Ranking antibody variants against NsrR

An arginine projecting from a helix of the target was the most distinctive residue of this site, flanked in the starting complex by acidic side chains and a tyrosine from the antibody. The target was the HTH-type transcriptional repressor NsrR from Bacillota, and the binder was an antibody Fv. All structures and outcomes here are computed predictions, and none has been checked by experiment.

Target sequence: MLITRETDYALRILRALAPGSCLTVGEIAEKESLPHKFTYKIMKKLEKAGIIRIIRGVNGGCQLDTDLHGVSLYDLVNAVEANARLAACMTADYQCEWRDKNGSPCNVHGQLAKVQLAIDREFRSRSLYWVLFGD

Starting design: VH: EVQLVQSGAEVKKPGSSVKVSCKASGGTSHYYVDSWVRQAPGQGLEWMGVIDSRIGRTNYAQKFQGRVTITADESTSTAYMELSSLRSEDTAVYYCARLVFEPGSATPKTYWGQGTLVTVSS VL: NFMLTQPHSVSESPGKTVTISCTRSSGSYFSYGIQWYQQRPGSAPTTVIYYNDERMSGVPDRFSGSIDSSSNSASLTISGLKTEDEADYYCQSFYGPRYVLVFGGGTKLTVL

Predicted starting complex, target first:
């Protein structure tokens, strides 16, 4: 599955943070009607990807660490989804036994890669700011 | 269209620092990031780093980590690249390259400065 | 981490068509797109193609970009070659969402 509930939750978290506010997990979860447990899980993925930063301490919380005009749905999906590829042969660490044995380009791989590129083009066509708010 | 004008050529001694400026004009309020790329004589293009001046985030190539500092002044529409502890192999033309994001798009267009020759010799 | 490989040089006669290849060393597609830059001798690079096949403003339509996913490569095609097209051409892609630039080694185009 290319997109799951993790992408939906991530979009809601970023919508809450878009005004530039520093918000706690609880504030985000309440504002966007999200489960607390999964809100924190998704925030950690976004932090690892560098999209948000988590500030510890008494005045801590979560805020954007990127500009949403330069972040795409492609970037978000790859940050939060465990597997965002059409097939196993689209991953960097895939070993294709057929290609190893035959020593030639795989046409099936080539056709699936074209579809993956089309999906990636759509996911990168608009900024997250545009996805969330329009112009 | 955005136009990028860089500071003039410099001759430096080994061990010193150089700071190259890149001033943008004709620009819009579009989102952008500024990248720095160098080219040694007879060689290809080598990425050095990038700054997102709106949020103050930088990202440097590992080769230059610790020697390069990229900054920006949004009030003057000017970005800066400073390279310290200069060596003879740092002799190159240094380019600024602005990645401009058209409204709604996440696929930037790249605009290049004219380049700044930095010569490191004793 | 990946590399972009280009032929060292290509040549062709005026009026003809040339194709410059750009092959990615690992991974199976150009997920962040490919940019193409032209650099004439003594000059700064200029962008001719961004995001695979989009022409920059003012670039003649005889310049076109394409992707061949079967061979994990991108191409810049220049038809109706003119002597003014003689230049070095670089492909470039991004690594990761924070705009790390990866350049090909460049291709010297000679117009005979």
């Amino acid at each position: 599955m290319l997109i799951t509930r993790e992408t939906d939750y991530a979009l809601r978290i970023l919508r809450a943070l878009a005004p530039g506010s520093c918000l706690t997990v609880g504030e985000i979860a309440e504002k966007e009607s999200l489960p607390h447990k999964f809100t924190y899980k998704i925030m950690k993925k976004l932090e690892k990807a560098g999209i948000i930063r988590i500030i510890r301490g008494v005045n801590g919380g979560c805020q954007l660490d990127t500009d949403l005009h330069g972040v795409s749905l492609y970037d978000l999906v790859n940050a939060v989804e465990a597997n965002a590829r059409l097939a196993a042969c689209m991953t960097a660490d895939y070993q294709c036994e057929w290609r190893d044995k035959n020593g030639s380009p795989c046409n099936v791989h080539g056709q699936l890669a074209k579809v993956q590129l089309a999906i990636d083009r759509e996911f990168r066509s608009r900024s997250l700011y545009w996805v969330l708010f329009g112009d | 269209e955005v136009q990028l004008v860089q500071s003039g050529a410099e001759v430096k001694k080994p061990g010193s620092s150089v700071k190259v400026s890149c001033k943008a004009s004709g620009g819009t309020s579009h989102y952008y990031v500024d990248s720095w790329v160098r080219q040694a004589p007879g060689q290809g293009l080598e990425w050095m780093g990038v700054i997102d001046s709106r949020i103050g985030r930088t990202n440097y190539a590992q080769k230059f980590q610790g020697r390069v500092t990229i900054t920006a002044d949004e009030s003057t529409s000017t970005a800066y690249m400073e390279l310290s502890s200069l060596r003879s192999e740092d002799t190159a033309v240094y380019y600024c390259a602005r990645l401009v994001f058209e409204p709604g798009s996440a696929t930037p267009k790249t605009y290049w400065g004219q380049g700044t020759l930095v010569t490191v010799s004793s | 981490n990946f590399m972009l490989t280009q032929p060292h040089s290509v040549s062709e006669s005026p009026g003809k068509t040339v194709t410059i290849s750009c092959t990615r060393s690992s991974g199976s597609y150009f997920s962040y797109g490919i940019q193409w830059y032209q650099q004439r001798p003594g000059s700064a690079p200029t962008t001719v193609i961004y995001y695979n096949d989009e022409r920059m403003s003012g670039v003649p339509d005889r310049f076109s970009g394409s992707i061949d996913s079967s061979s994990n490569s991108a191409s810049l095609t220049i038809s109706g070659l003119k002597t003014e097209d003689e230049a070095d051409y670089y492909c470039q892609s991004f690594y990761g969402p924070r705009y790390v630039l990866v350049f090909g080694g460049g291709t010297k185009l000679t117009v005979l």

Binder residues are marked HC (heavy chain) or LC (light chain) and numbered sequentially along each chain. Each step made one or two swaps in the template, meaning the best design up to that point.

Step 1. Predicted binding strength for the HC Arg57Gly variant was far lower than for the template. In CDR-H2, the arginine had formed a salt bridge with target Asp65 and a hydrogen bond to its backbone. Glycine has no side chain to do either, which probably explains the drop, although the variant could not be placed reliably on the target. The swap was discarded.

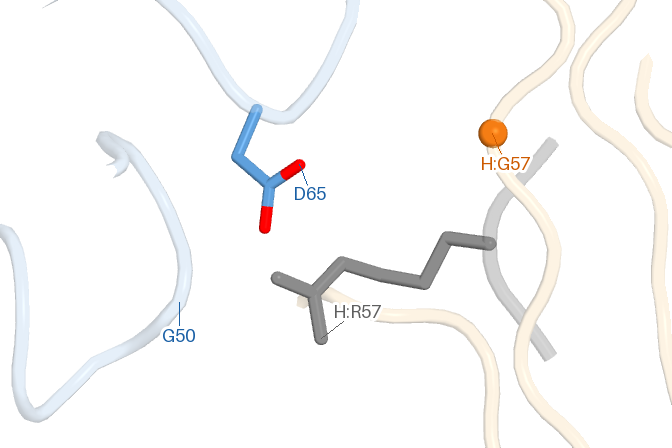
HC Arg57Gly near target Gly50 and Asp65, with the old side chain in gray, the new residue in orange and the target's residues in blue. Only one of the repeated predictions is pictured each time, with dashes for its possible hydrogen bonds; some don't hold up in repeat predictions, and the text doesn't count them.

Step 2. With HC Tyr31Lys/Phe101Ser, binding was expected to be much poorer. HC Tyr31 in CDR-H1 had rested against target Asp67, His69 and Gly70, and HC Phe101 in CDR-H3 against that same glycine. Flat rings can cover the backbone that a glycine leaves exposed, whereas lysine and serine offer no such face. The variant's position was uncertain, and neither swap could be blamed alone. The template stayed.

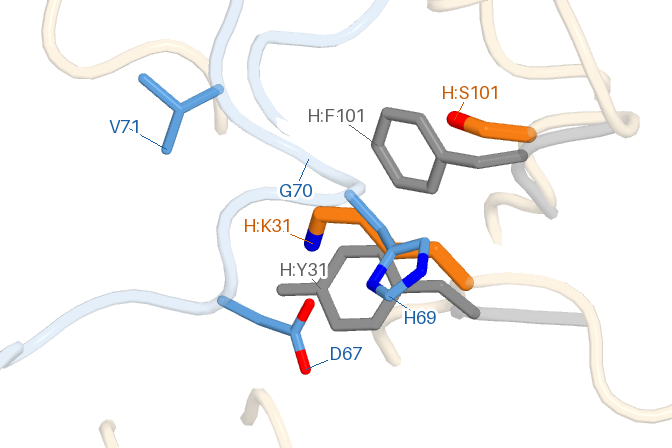
HC Tyr31Lys/Phe101Ser, laid onto the template's pose, with target Asp67, His69, Gly70 and Val71.

Step 3. HC Tyr31Trp/LC Arg98Ala, set against the template, was predicted to bind more weakly. Tryptophan kept an aromatic ring at HC 31 but may have been too bulky for the target loop from Asp67 to Gly70. LC Arg98 in CDR-L3 had only grazed target Gly50. No dependable structure emerged to show which swap mattered, and both were dropped.

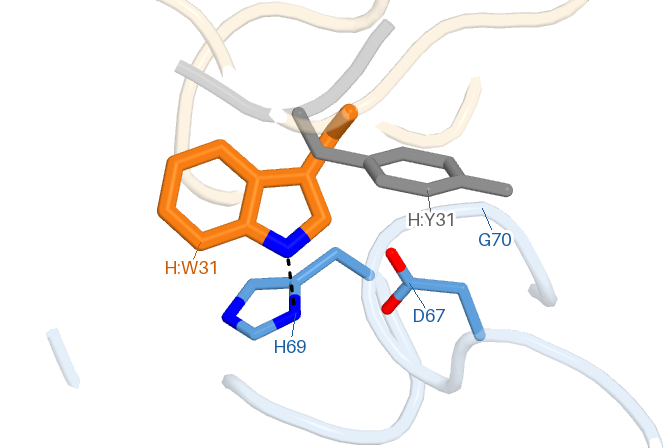
HC Tyr31Trp with target Asp67, His69 and Gly70.

Step 4. After HC Arg57Glu, the computed affinity was far lower. This swap put a negative charge where arginine had paired with target Asp65, so repulsion was plausible, though the binding geometry remained unresolved. Since glycine had also fared badly here, the simplest inference was that the arginine itself was needed. It was retained.

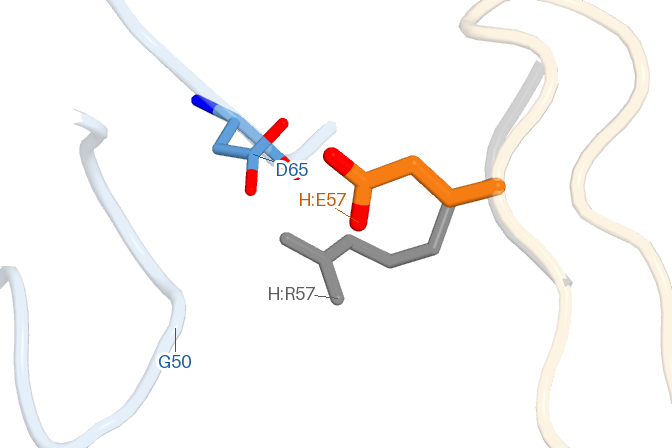
HC Arg57Glu, laid onto the template's pose, with target Gly50 and Asp65.

Step 5. Our model estimated that LC Gly33Thr boosted binding. The CDR-L1 glycine had made no consistent contact, and threonine just reached target Arg124. Elsewhere, HC Arg57 gained a hydrogen bond to the backbone of target Gly50 and LC Pro97 settled against target Ile51, while LC Tyr32 lost its hydrogen bond to target Asp75. A branched residue restricts the backbone more than glycine does, so it may have steadied the loop and adjusted how the Fv sat. This variant became the template.

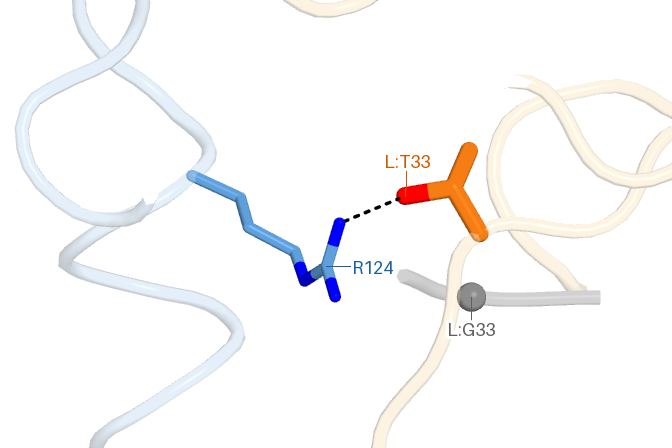
LC Gly33Thr with target Arg124.

Step 6. Modelled binding strength for LC Tyr51Asp/Gly96Asn seemed about level with the template. LC Tyr51 in CDR-L2 had lain against target Arg121 and hydrogen-bonded to its backbone, whereas the shorter aspartate hardly reached it. In CDR-L3, asparagine turned a marginal contact with target Asp75 into packing and a hydrogen bond, and also bonded to the backbone of target Gly70. Gains in one loop may have offset losses in the other. Neither swap was kept.

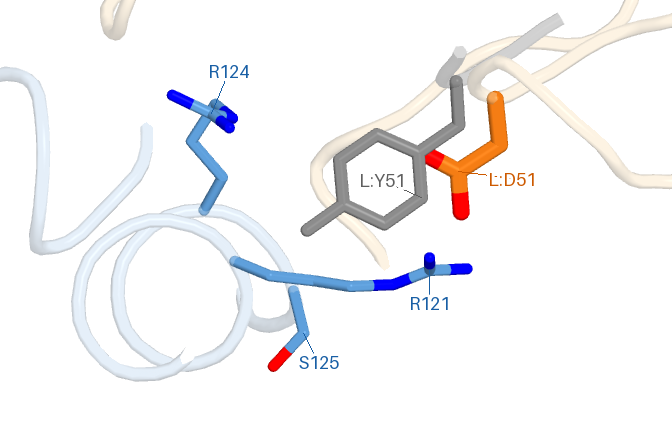
LC Tyr51Asp with target Arg121, Arg124 and Ser125.

Step 7. With LC Tyr29Gln, binding was expected to be comparable. The CDR-L1 tyrosine had leaned on target Arg85, while glutamine only skimmed target Met90, Thr91 and His109. LC Pro97 gained packing against target Gly50 as HC Arg57 lost its hydrogen bond there. The ring appeared replaceable in this setting, but with no clear gain the template kept it.

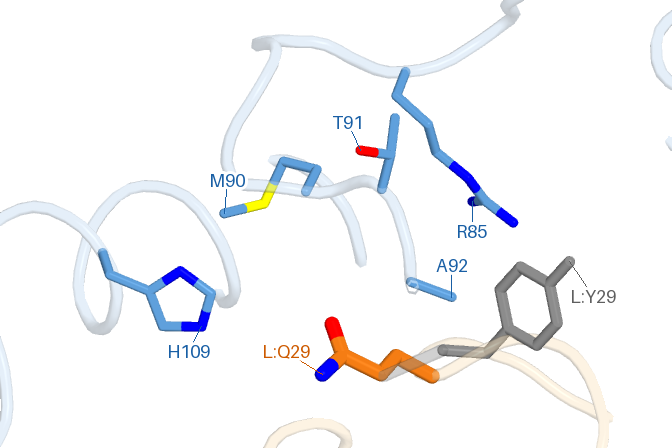
LC Tyr29Gln with target Arg85, Met90, Thr91, Ala92 and His109.

Step 8. HC Ser105Tyr, compared with the template, was predicted to bind more strongly. The small CDR-H3 serine had made only glancing contact with target His69, Ser125 and Ser127. Tyrosine lay against target Arg126 and hydrogen-bonded to it. A ring bearing a hydroxyl suits both the long stem and the polar groups of an arginine, and this apparently outweighed the loss of the hydrogen bond from HC Arg57 to target Gly50. The swap was carried forward.

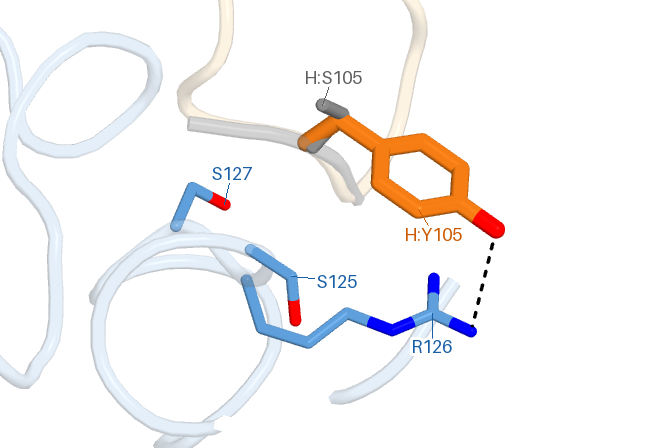
HC Ser105Tyr with target Ser125, Arg126 and Ser127.

Step 9. After LC Tyr32Leu/Phe94Thr, the computed affinity was higher. LC 32 in CDR-L1 merely brushed target Arg124 both before and after, and LC 94 in CDR-L3 had no lasting target contact in either form. Nearby, LC Pro97 exchanged packing against target Thr66 for packing against target Asp75. These contacts did not clearly explain the gain, and the credit belonged to the pair. Both swaps entered the template.

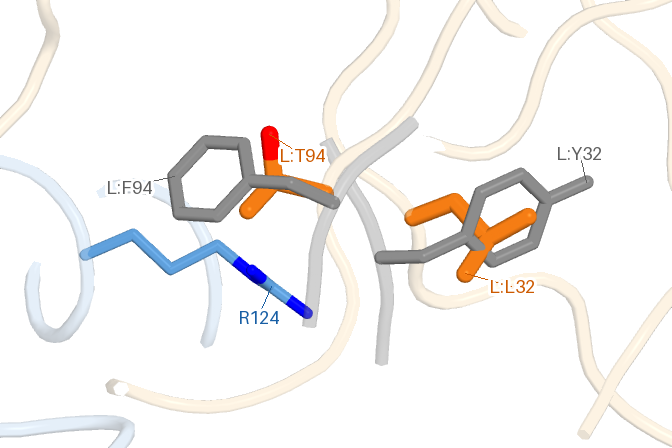
LC Tyr32Leu/Phe94Thr with target Arg124.

Step 10. Our model estimated that HC Tyr105Arg/LC Leu32Ser greatly diminished binding. Arginine at HC 105 gave up the tyrosine's packing and hydrogen bond with target Arg126 and brought a like charge near it. Serine at LC 32 still grazed target Arg124, but LC Pro97 lost its packing against target Asp75. The HC swap offered the more obvious explanation, though the two were not tested separately. The template was unchanged.

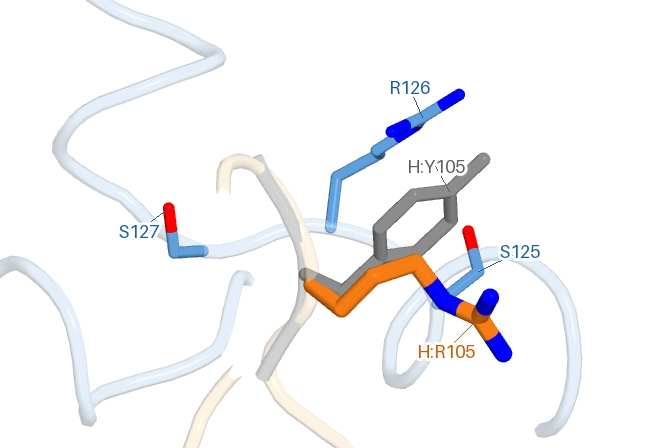
HC Tyr105Arg with target Ser125, Arg126 and Ser127.

Step 11. Predicted binding strength for the HC Asp52Thr variant was higher than for the template. The CDR-H2 aspartate had sat at the edge of contact with target Asp67, another negative charge. Threonine made no persistent contact itself, but HC Arg54 gained a hydrogen bond to target His69 and HC Ile55 came to rest on target Asp65, while LC Pro97 drew away from target Val71. Removing an acid probably eased the approach to this acidic target loop. The swap was adopted.

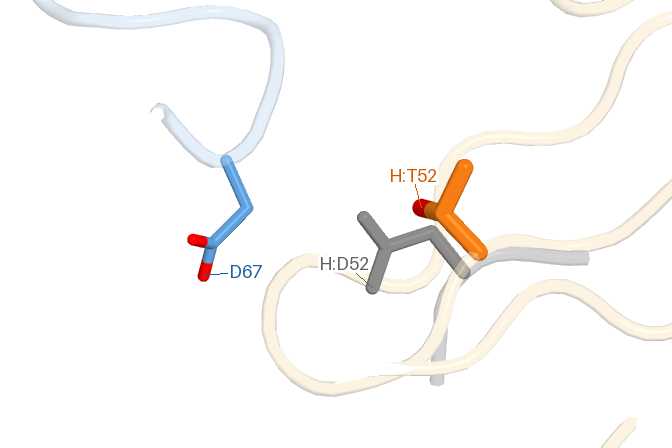
HC Asp52Thr with target Asp67.

Step 12. With LC Glu54Gln, binding was expected to be about the same. The CDR-L2 glutamate had formed a salt bridge with target Arg121, which the neutral glutamine scarcely touched. Framework residue LC Ser69 gained packing against target Ala113. Neighbouring LC Asp53 also paired with target Arg121, which may have made the glutamate's charge dispensable. The template kept glutamate.

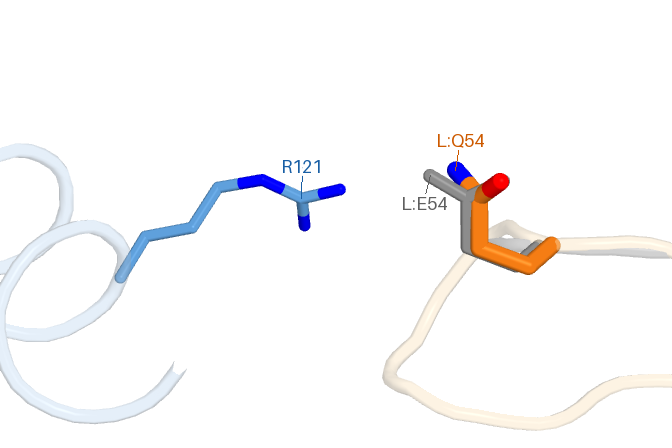
LC Glu54Gln with target Arg121.

Step 13. HC Phe101Ile/Thr107Ser, relative to the template, was predicted to bind far more weakly. Isoleucine still met target Gly70, but serine lost the threonine's packing against target Ser125. The backbone hydrogen bond between HC Gly104 and target Ser127 also disappeared, as did the packing of HC Tyr31 on target Gly70 and of HC Ile55 on target Asp65. Together, these seemingly conservative swaps may have reshaped CDR-H3 and disturbed its neighbours. Both were rejected.

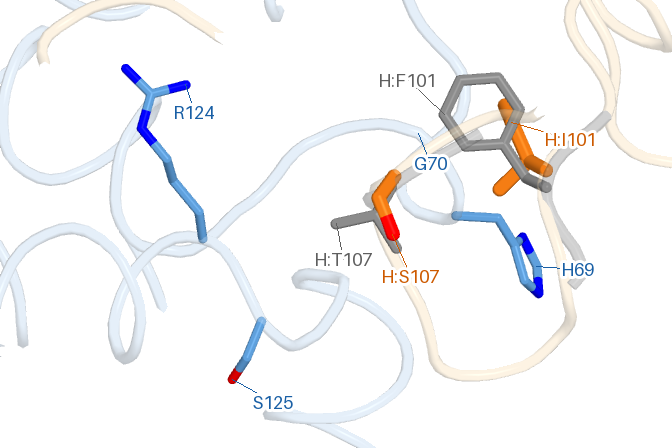
HC Phe101Ile/Thr107Ser with target His69, Gly70, Arg124 and Ser125.

Step 14. After HC Tyr105Leu/LC Ser31Val, the computed affinity was lower. Leucine preserved packing against target Arg126 but had no hydroxyl for the hydrogen bond. In CDR-L1, valine kept the backbone hydrogen bond to target Arg124 and added packing against target Leu117 and Asp120, and LC Phe30 met target Arg85. However, LC Ser28 lost its hydrogen bond to target Thr91, and LC Tyr29 lost its bond to target Arg85 and its packing on target Gln116. The added nonpolar contact apparently did not repay the lost hydrogen bonds, though either swap could have been responsible. The template stood.

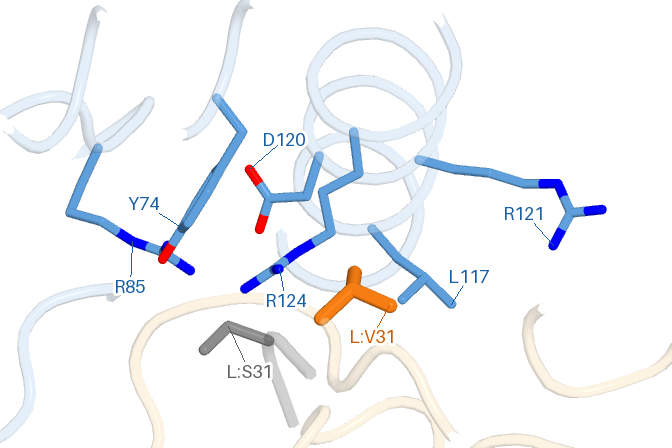
LC Ser31Val with target Tyr74, Arg85, Leu117, Asp120, Arg121 and Arg124.

The best design overall was the template from step 11, carrying HC Asp52Thr/Ser105Tyr and LC Tyr32Leu/Gly33Thr/Phe94Thr. It was predicted to bind far better than the starting design, and its interface was modelled with confidence.

Final design: VH: EVQLVQSGAEVKKPGSSVKVSCKASGGTSHYYVDSWVRQAPGQGLEWMGVITSRIGRTNYAQKFQGRVTITADESTSTAYMELSSLRSEDTAVYYCARLVFEPGYATPKTYWGQGTLVTVSS VL: NFMLTQPHSVSESPGKTVTISCTRSSGSYFSLTIQWYQQRPGSAPTTVIYYNDERMSGVPDRFSGSIDSSSNSASLTISGLKTEDEADYYCQSTYGPRYVLVFGGGTKLTVL

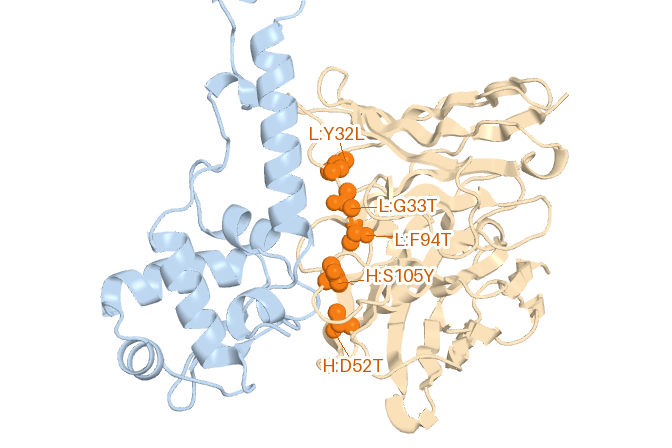
The whole final complex, with the target in pale blue, the binder in pale orange and the side chains that differ from the start as orange spheres.

Against the acidic target loop from Asp65 to Gly70, the predictions favored positive charge and aromatic cover. That meant arginine at HC 57 for target Asp65, alongside HC Arg54 for target Asp67, with a neutral threonine at HC 52 and the rings of HC Tyr31 and HC Phe101 over target Gly70. Along target Ser125 to Ser127, they favored a tyrosine at HC 105 that could both pack and hydrogen-bond, with HC Gly104 and HC Thr107 left in place.

On the light chain, the predictions favored threonine at LC 33 near target Arg124, and LC Leu32 together with LC Thr94. Target Arg121 was held by LC Tyr51, Asp53 and Glu54, although glutamine was tolerated at LC 54, as it was at LC 29. The changes to avoid were glycine or an acid at HC 57 and an acid at HC 52. On the less certain evidence of paired swaps, the predictions also argued against replacing the aromatic residues at HC 31, 101 and 105, especially by putting a positive charge beside target Arg126.